# Swapping side chains on a nanobody against a DinB family protein

The surface this nanobody covers is mostly loop: a stretch rich in tryptophan and proline, with charged residues on neighbouring loops and helices. It belongs to a DinB family protein from Amnibacterium setariae.

Target sequence: MDRSDVMASLGQVAVWSLDLAAWGECAQAETEALALEALRRRTGADGVVVTETLRGEDQLFAADRAPATDAHVTRTLAVLREERTRTIEQLRTAGPERWDREDPDVDQPGWMPWRTPAAIARHVVDTESRGYARRLGLPELEPVDDLLEELSRSAAHVRGLLASMPRTGVHRYRDELWTPMRLLRRLAWHERVEGVFLRRRVRALV

Starting nanobody: QVQLVETGGGLVQPGGSLRLSCTASGFTIKYDIMTWYRQAPGKQRELVAVISHDGKGTNYTDSVRGRFTISRDNTKNMVYLQMNSLKPEDTAVYYCNVKGGSSWGQGTQVTVSS

Structure prediction before any mutation:
């Protein structure tokens, strides 16, 4: 692990790996030291070098402003395939009869409204194929009711977006700044994190 | 310009009910997770309720679960908080926001007193 960047805001610190080997890995904690330790544990790295720190309202690492490369696109797609495979295996382990079930005793953050396996999975699709696409002005995928079809169509849609999207440029979405590299970084991260909550929900139900 | 205006607060007896409204302008809320927060005098602002963009997922802080209901009407660009079985400890200024938003409206005062 060679490069990590720090984003600090409102008593929380997020540390991101910018290396291709740990692309999309992020740890959050109350302090930089705790966040870096969590990132080391997650990635297995012996050391981490912080290359940039963002504070306050700064939104983009310098690396986010660089043109997206074929290597970053390829790595992002690999991460997405791995995480989608895990998501589908968890849904199959639960079985369709449990996809809309809520175990009220499962601990999750108060800000998280998705409380069933299906709700978490649909949130993953909504983010990757609608929310993130919107932030760069890219085509959004219309939802379908069948959950496995929704996941399959979304994976194909994201592959198409990454194959054809601009590799440079800053797009403003409300008060947010988005770039192709930020999109790739967030894609490589999002399903991985949501997968933690999905696995908790499935474990509690089976 | 993104604006969120809270209304519906007031003075109410313990056990009473109020319905708060949040009107958004300058953007459409249909893409956003919407939240209610509250702040009592001398305390930090705390999360009360959250609702997913399509209204199908909700969550609440433990002290209001079962008593408060968050809802939304995306066609009217509004979010609501139905507050039942109000207690003195619910006294606060209530604010709505998009999740992750840093701009706050004036809020609406809720006072629960005998």
């Amino acid at each position: 692990m060679d490069r990590s960047d720090v984003m600090a805001s409102l008593g929380q610190v997020a540390v991101w790996s910018l290396d291709l080997a740990a692309w999309g890995e992020c740890a959050q904690a109350e302090t930089e030291a705790l966040a870096l330790e969590a990132l080391r544990r997650r990635t297995g790295a012996d050391g981490v070098v912080v290359t940039e720190t963002l504070r306050g309202e700064d939104q983009l690492f310098a690396a986010d402003r660089a043109p997206a490369t074929d290597a970053h696109v390829t790595r992002t797609l690999a991460v997405l395939r791995e995480e989608r495979t895990r998501t589908i295996e968890q849904l199959r382990t639960a079985g369709p009869e449990r996809w809309d079930r809520e175990d009220p005793d499962v601990d999750q953050p108060g800000w998280m409204p998705w409380r069933t396996p299906a709700a978490i999975a649909r949130h993953v699709v909504d983010t990757e194929s609608r929310g993130y696409a919107r932030r760069l002005g890219l085509p959004e995928l219309e939802p379908v009711d069948d959950l496995l079809e929704e996941l399959s169509r979304s994976a194909a849609h994201v592959r198409g977006l990454l194959a054809s999207m601009p590799r440079t440029g800053v797009h403003r979405y409300r008060d947010e700044l988005w770039t192709p590299m930020r999109l790739l970084r967030r894609l490589a991260w999002h399903e991985r994190v949501e997968g933690v909550f999905l696995r908790r929900r499935v474990r509690a139900l089976v | 310009q993104v604006q969120l205006v809270e209304t519906g607060g007031g003075l109410v007896q313990p056990g009473g009910s109020l319905r708060l409204s949040c009107t958004a302008s300058g953007f459409t809320i249909k893409y956003d997770i919407m939240t209610w927060y509250r702040q009592a005098p001398g305390k930090q602002r705390e999360l009360v309720a959250v609702i997913s963009h399509d209204g199908k997922g909700t969550n609440y802080t433990d002290s209001v679960r079962g008593r408060f209901t968050i809802s939304r009407d995306n066609t009217k660009n509004m979010v609501y908080l139905q507050m039942n079985s109000l207690k003195p400890e619910d006294t606060a200024v209530y604010y709505c926001n998009v999740k992750g938003g840093s701009s706050w409206g004036q809020g609406t005062q809720v006072t629960v007193s005998s």

All structures and binding effects here come from computation, and none has been measured. Numbering runs sequentially along each chain, not by an antibody scheme.

At the start, the binder's CDR2, helped by L47, I33 and K99, meets the target loop from P109 to R115. CDR1 reaches the target's R134 and R174. Each candidate is built on the best design so far and compared with it.

## T to Y at 58, N to I at 59

With T to Y at position 58 and N to I at position 59, would the complex be more or less stable? Far less stable, the prediction says.

In CDR2, N59 hydrogen-bonds to the target's R115 and the backbone of P109, G110 and M112, while T58 only grazes the loop. Isoleucine cannot make those bonds, which may be why no reliable pose emerges, though the tyrosine could contribute.

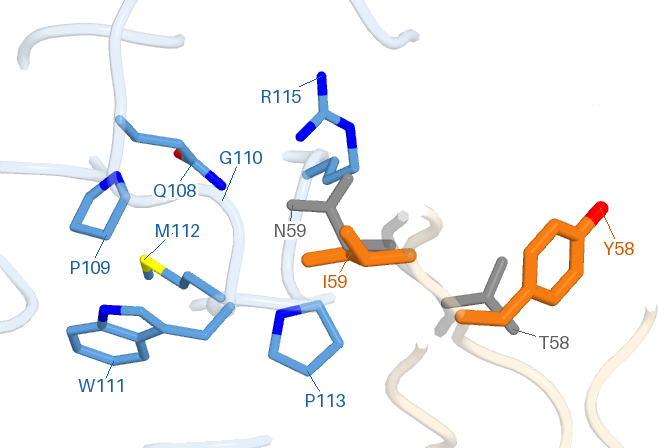
T to Y at 58 and N to I at 59 beside target residues Q108 to P113 and R115, with old side chains gray, new ones orange and the target blue. In every panel, a dashed line is a polar contact in that particular model; the discussion ignores those that don't recur across predictions.

## Y to F at 31, K to Q at 99

Which way do Y to F at position 31 and K to Q at position 99 shift affinity? Upward; it likely rises.

In CDR1, either ring rests against the target's R134. In CDR3, lysine leans on the target's W111, whereas glutamine hydrogen-bonds to its backbone. That bond is a plausible source of the gain, though neither swap is tested alone. Both carry forward.

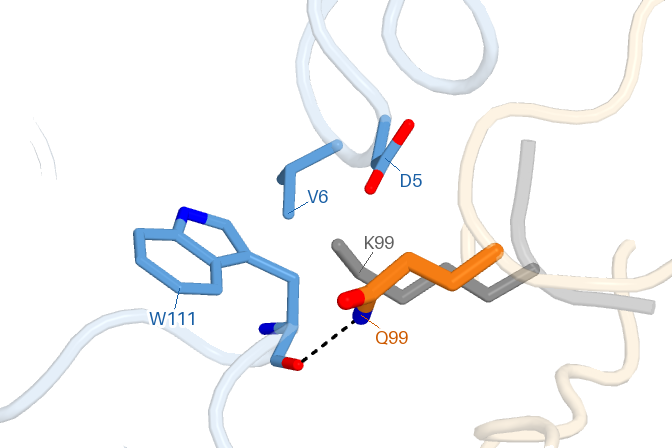
K to Q at 99, with the target's D5, V6 and W111.

## F to L at 27, V to L at 50, S to H at 103

What should we expect from F to L at position 27, V to L at 50 and S to H at 103? Probably diminished binding.

CDR1's position 27 keeps only a faint touch on the target's R174, and CDR3's position 103 loses its hydrogen bond to the target's D175. L50 still meets the target's W111 and P113, but the binder's L47 loses W111 as I33 gains P113. Any of these changes could matter.

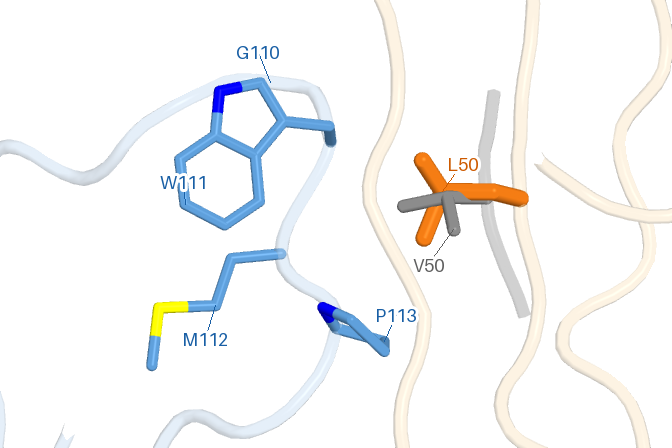
V to L at 50, with target residues G110 to P113.

## F to Y at 27, N to M at 59, Q to L at 99

Is the candidate with F to Y at position 27, N to M at 59 and Q to L at 99 predicted to bind better? No, far worse.

It has no convincing placement on the target. Methionine and leucine cannot replace the amides that bond to the target loop's backbone, a likely cost, although the effect of Y27 cannot be separated out.

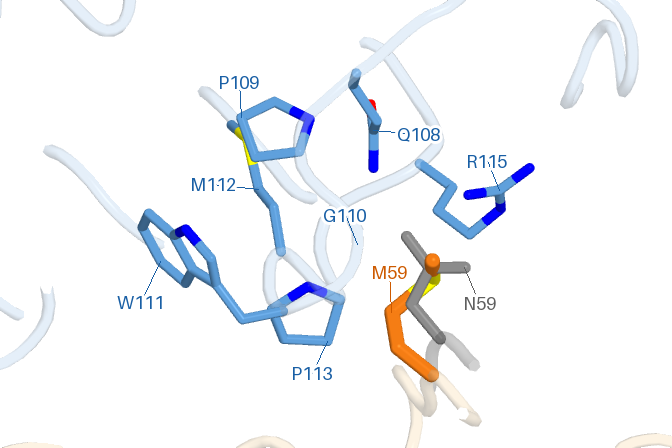
N to M at 59, with target residues Q108 to P113 and R115.

## Q to W at 99

Does Q to W at position 99 make this a weaker binder? Yes, much weaker in the prediction.

Tryptophan lies against the target's W111 but gives up the backbone hydrogen bond. The binder's N59 and T61 gain contact with W111, while L47 and N59 lose G110 and N59 loses its bond to P109. The bulky ring seems to disturb how the loop sits.

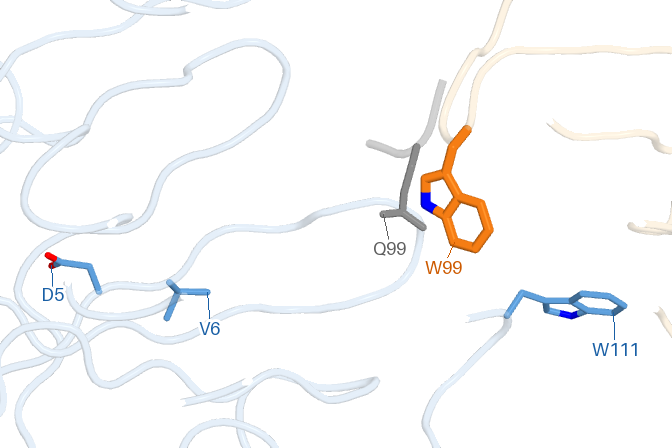
Q to W at 99, with the target's D5, V6 and W111.

## V to I at 50

Does V to I at position 50 help the binder stick? No, it is predicted to make binding worse.

Both side chains sit against the target's W111 and P113, so the contacts offer no explanation. Perhaps valine already fills the available space.

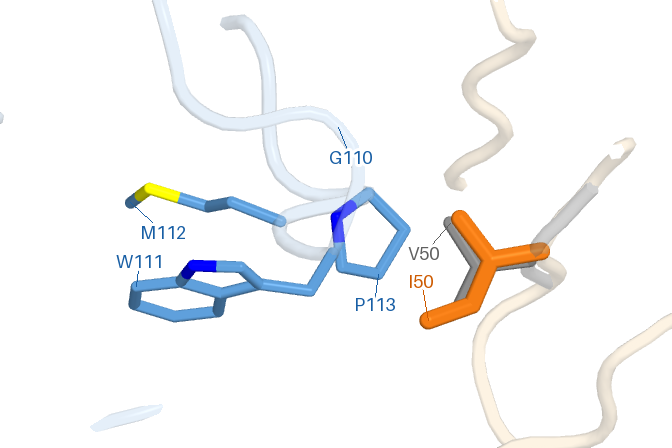
V to I at 50, with target residues G110 to P113.

## S to D at 52, G to E at 100, S to D at 103

Would S to D at position 52, G to E at 100 and S to D at 103 stabilize or destabilize the complex? They are predicted to destabilize it greatly.

D103 replaces a hydrogen bond to the target's D175 with a like charge nearby. D52 keeps contact with the target's P113 and W114, and E100 now presses on its V6. Repulsion and charges against greasy surfaces are both plausible penalties.

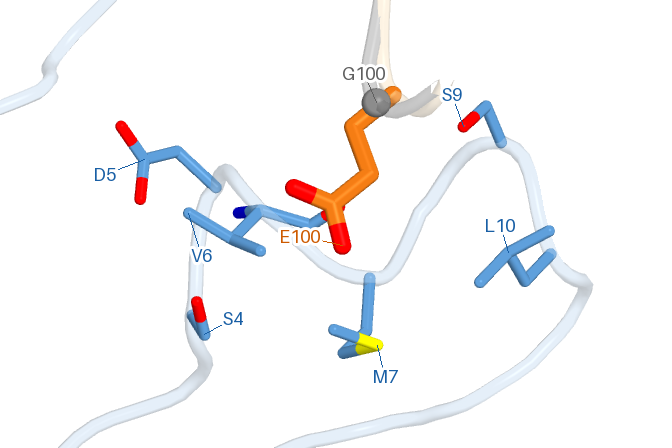
G to E at 100, with target residues S4 to M7, S9 and L10.

## I to L at 33, V to D at 50, Q to W at 99

Where does affinity go with I to L at position 33, V to D at 50 and Q to W at 99? Likely steeply downward.

No dependable pose remains. W99 already fares badly alone, and D50 puts a charge where valine meets the target's W111 and P113. The effect of L33, replacing a contact with the target's W114, is unknown.

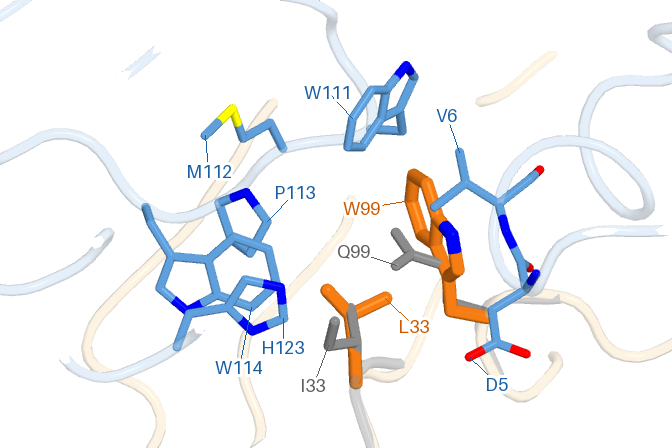
Q to W at 99 and I to L at 33, laid onto the earlier design's pose, with the target's D5, V6, W111 to W114 and H123.

## F to M at 31

What is the expected outcome of F to M at position 31? Probably unchanged binding.

Methionine lies along the target's R134 as phenylalanine does, suggesting that this contact needs no ring. F31 stays.

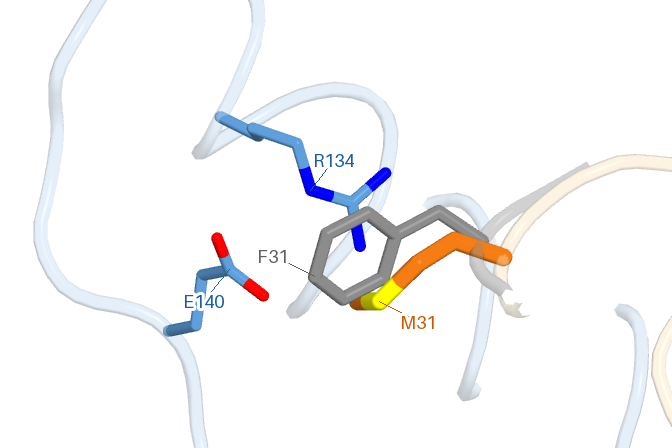
F to M at 31, with the target's R134 and E140.

## V to H at 50, Q to Y at 99, G to S at 100

Do V to H at position 50, Q to Y at 99 and G to S at 100 give a better binder? No, a far worse one is predicted.

The candidate finds no trustworthy pose. Rings replace both side chains beside the target's W111, so crowding is a reasonable guess. G100 had only brushed the target's D5 and V6.

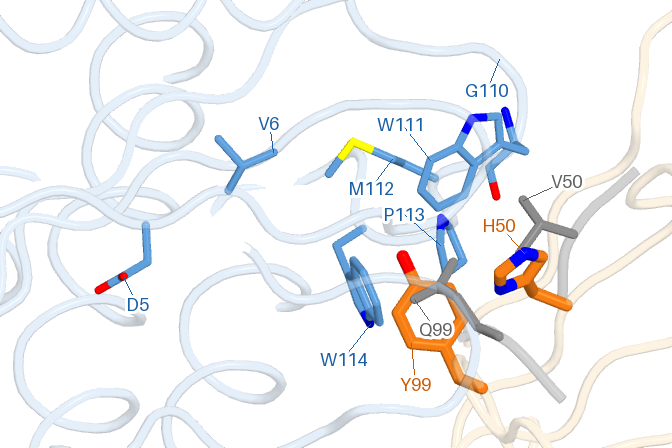
V to H at 50 and Q to Y at 99, with the target's D5, V6 and G110 to W114.

## S to L at 52

Does S to L at position 52 weaken binding? Yes, the predicted loss is large.

Leucine keeps serine's contacts with the target's P113 and W114, but the backbone hydrogen bond between the binder's T58 and P113 disappears. The larger side chain may push CDR2 away from the loop.

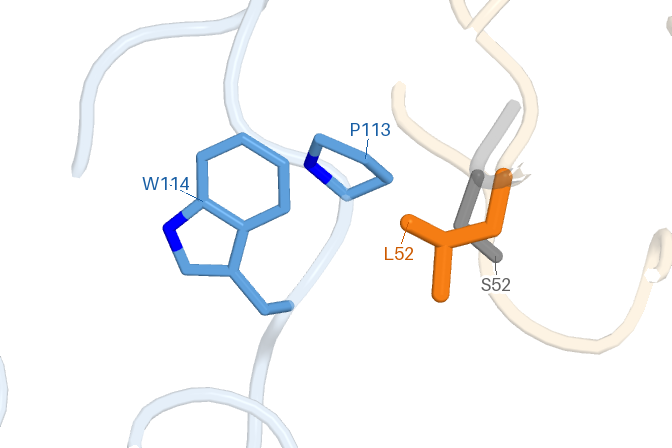
S to L at 52, with the target's P113 and W114.

## S to T at 52, T to P at 58

Does the binder hold on better with S to T at position 52 and T to P at 58? No, modelled binding is much worse.

Proline has no backbone NH to donate, and position 58 loses its bond to the target's P113. T52 keeps serine's contacts, and the binder's N59 gains a bond to the target's G110 backbone. Either extra bulk at 52 or a distorted backbone could be responsible.

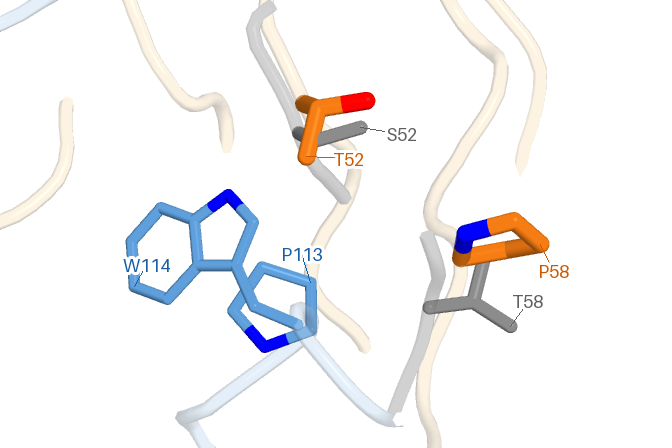
S to T at 52 and T to P at 58, with the target's P113 and W114.

## I to T at 33

With I to T at position 33, would the complex be more or less stable? More stable, by prediction.

In CDR1, isoleucine presses on the target's W114, while threonine only skims it and P113. The contacts do not explain the gain. The binder's T58 even loses its backbone bond to P113, so that bond is apparently dispensable. T33 carries forward.

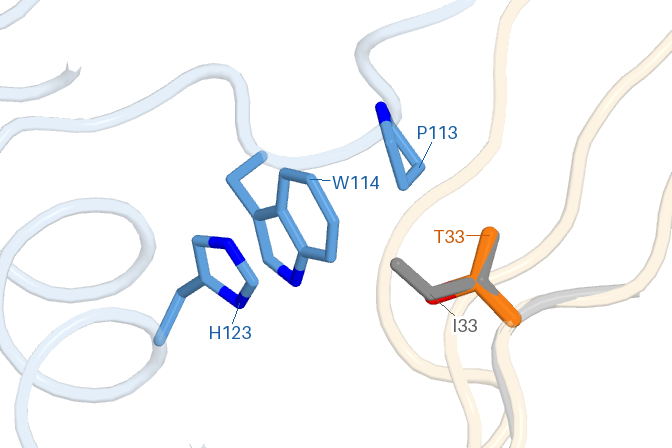
I to T at 33, with the target's P113, W114 and H123.

## G to S at 101

In which direction does G to S at position 101 move affinity? Neither; it is likely unchanged.

This CDR3 glycine has no lasting contact, and serine merely brushes the target's D175, apparently too lightly to matter. G101 stays.

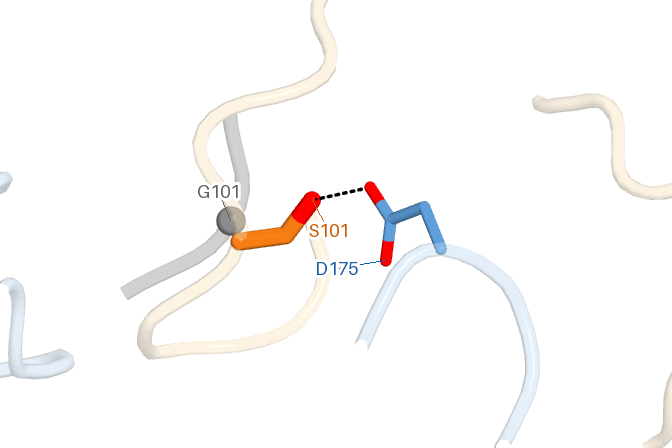
G to S at 101, with the target's D175.

## I to V at 51

What should I to V at position 51 do to binding? Probably leave it as it is.

Either CDR2 side chain scarcely reaches the target's P113, so trimming it changes little at the interface. I51 stays.

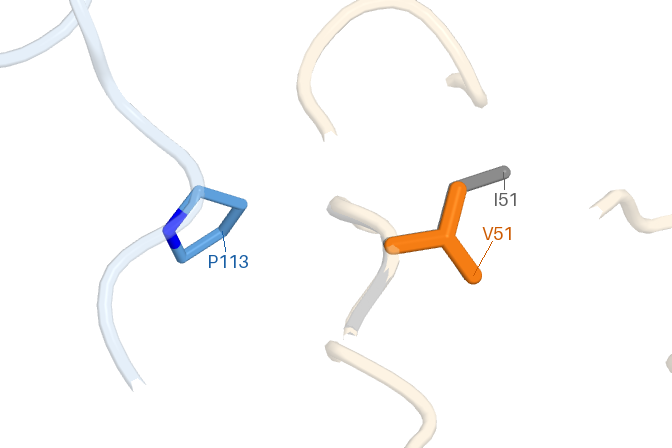
I to V at 51, with the target's P113.

## F to D at 31, T to H at 33, S to A at 103

Is the candidate with F to D at position 31, T to H at 33 and S to A at 103 the better binder? No, it is predicted to be worse.

D31 adds a salt bridge to the target's R134, and H33 leans on its W114. The binder's H53 gains a hydrogen bond to the target's D126, and T58 bonds to P113 and R115. But A103 cannot bond to the target's D175. That loss, or renewed bulk at 33, may outweigh the additions.

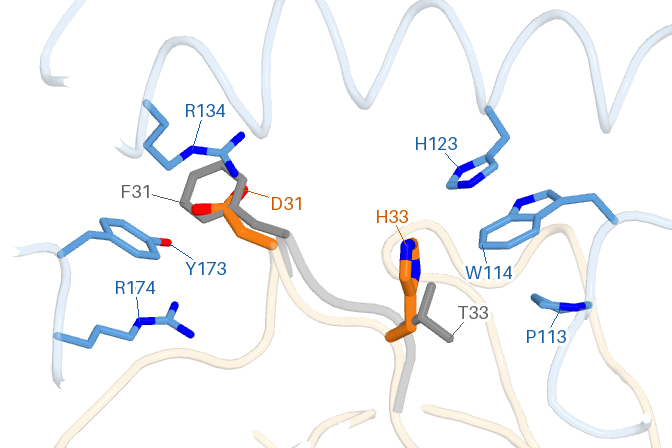
F to D at 31 and T to H at 33, with the target's P113, W114, H123, R134, Y173 and R174.

## H to R at 53

Does H to R at position 53 make the binder weaker? Not weaker, just equivalent in the prediction.

From CDR2, histidine hardly reaches the target's helical D126, while arginine forms a salt bridge with it. Exposed charge pairs compete with water, which may explain the lack of benefit. H53 stays.

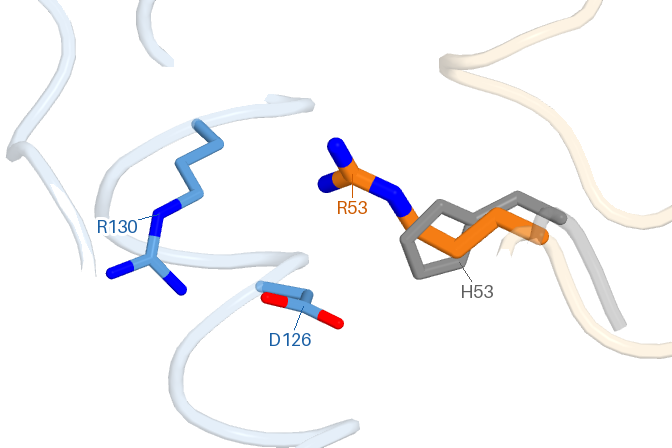
H to R at 53, with the target's D126 and R130.

## F to D at 31, H to K at 53, S to L at 102

Do F to D at position 31, H to K at 53 and S to L at 102 make the binder stick better? Yes, predicted binding improves.

D31 and K53 form salt bridges with the target's R134 and D126. In CDR3, L102 trades serine's hydrogen bond to the target's D175 for packing against Q59, D175 and E176. The binder's S103 adds a backbone bond to D175, while T28 loses its bond to the target's R174. No swap is isolated, so the gain belongs to the trio, which carries forward.

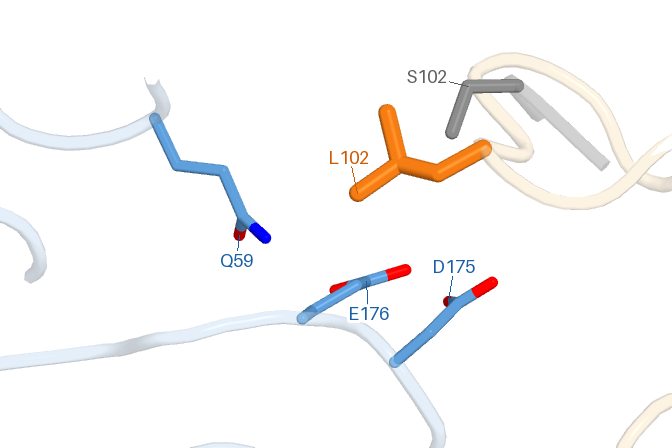
S to L at 102, with the target's Q59, D175 and E176.

## What this target wants

That last candidate is the best overall, carrying D31, T33, K53, Q99 and L102. It has a confidently modelled interface and is predicted to bind far better than the start.

Final nanobody: QVQLVETGGGLVQPGGSLRLSCTASGFTIKDDTMTWYRQAPGKQRELVAVISKDGKGTNYTDSVRGRFTISRDNTKNMVYLQMNSLKPEDTAVYYCNVQGGLSWGQGTQVTVSS

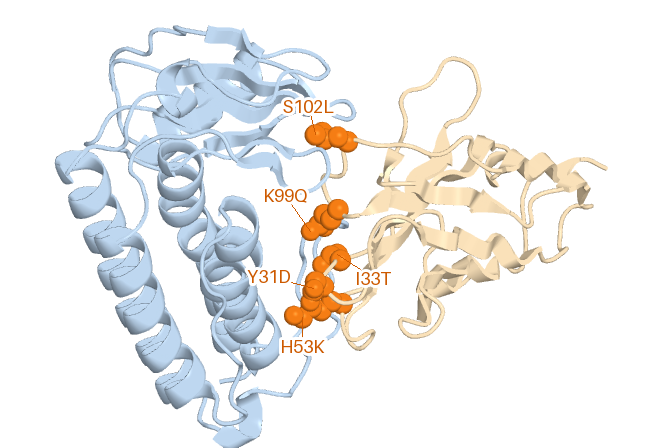
The final complex, with the target pale blue, the binder pale orange and side chains that differ from the start as orange spheres.

On the target's P109 to R115 loop, the predictions favor a close fit and backbone hydrogen bonds. The binder's N59 and Q99 supply amides, L47 and V50 supply nonpolar packing, and small side chains, threonine at 33 and serine at 52, suit the area around P113 and W114.

Around that loop, the favored design pairs charges: binder D31 with target R134, D32 with R174, and K53 with D126, although a new salt bridge alone need not help. The binder's F27 and V2 rest on the target's R174, and Y37 and R45 on its L10. At the target's D175, the predictions favor the binder's S103 as a hydrogen-bond partner, with L102 packing alongside.

They disfavor extra bulk at binder positions 50 and 52, and tryptophan at 99. Candidates that replace N59 or S103, or put proline at 58, also fare worse, though always with other swaps present.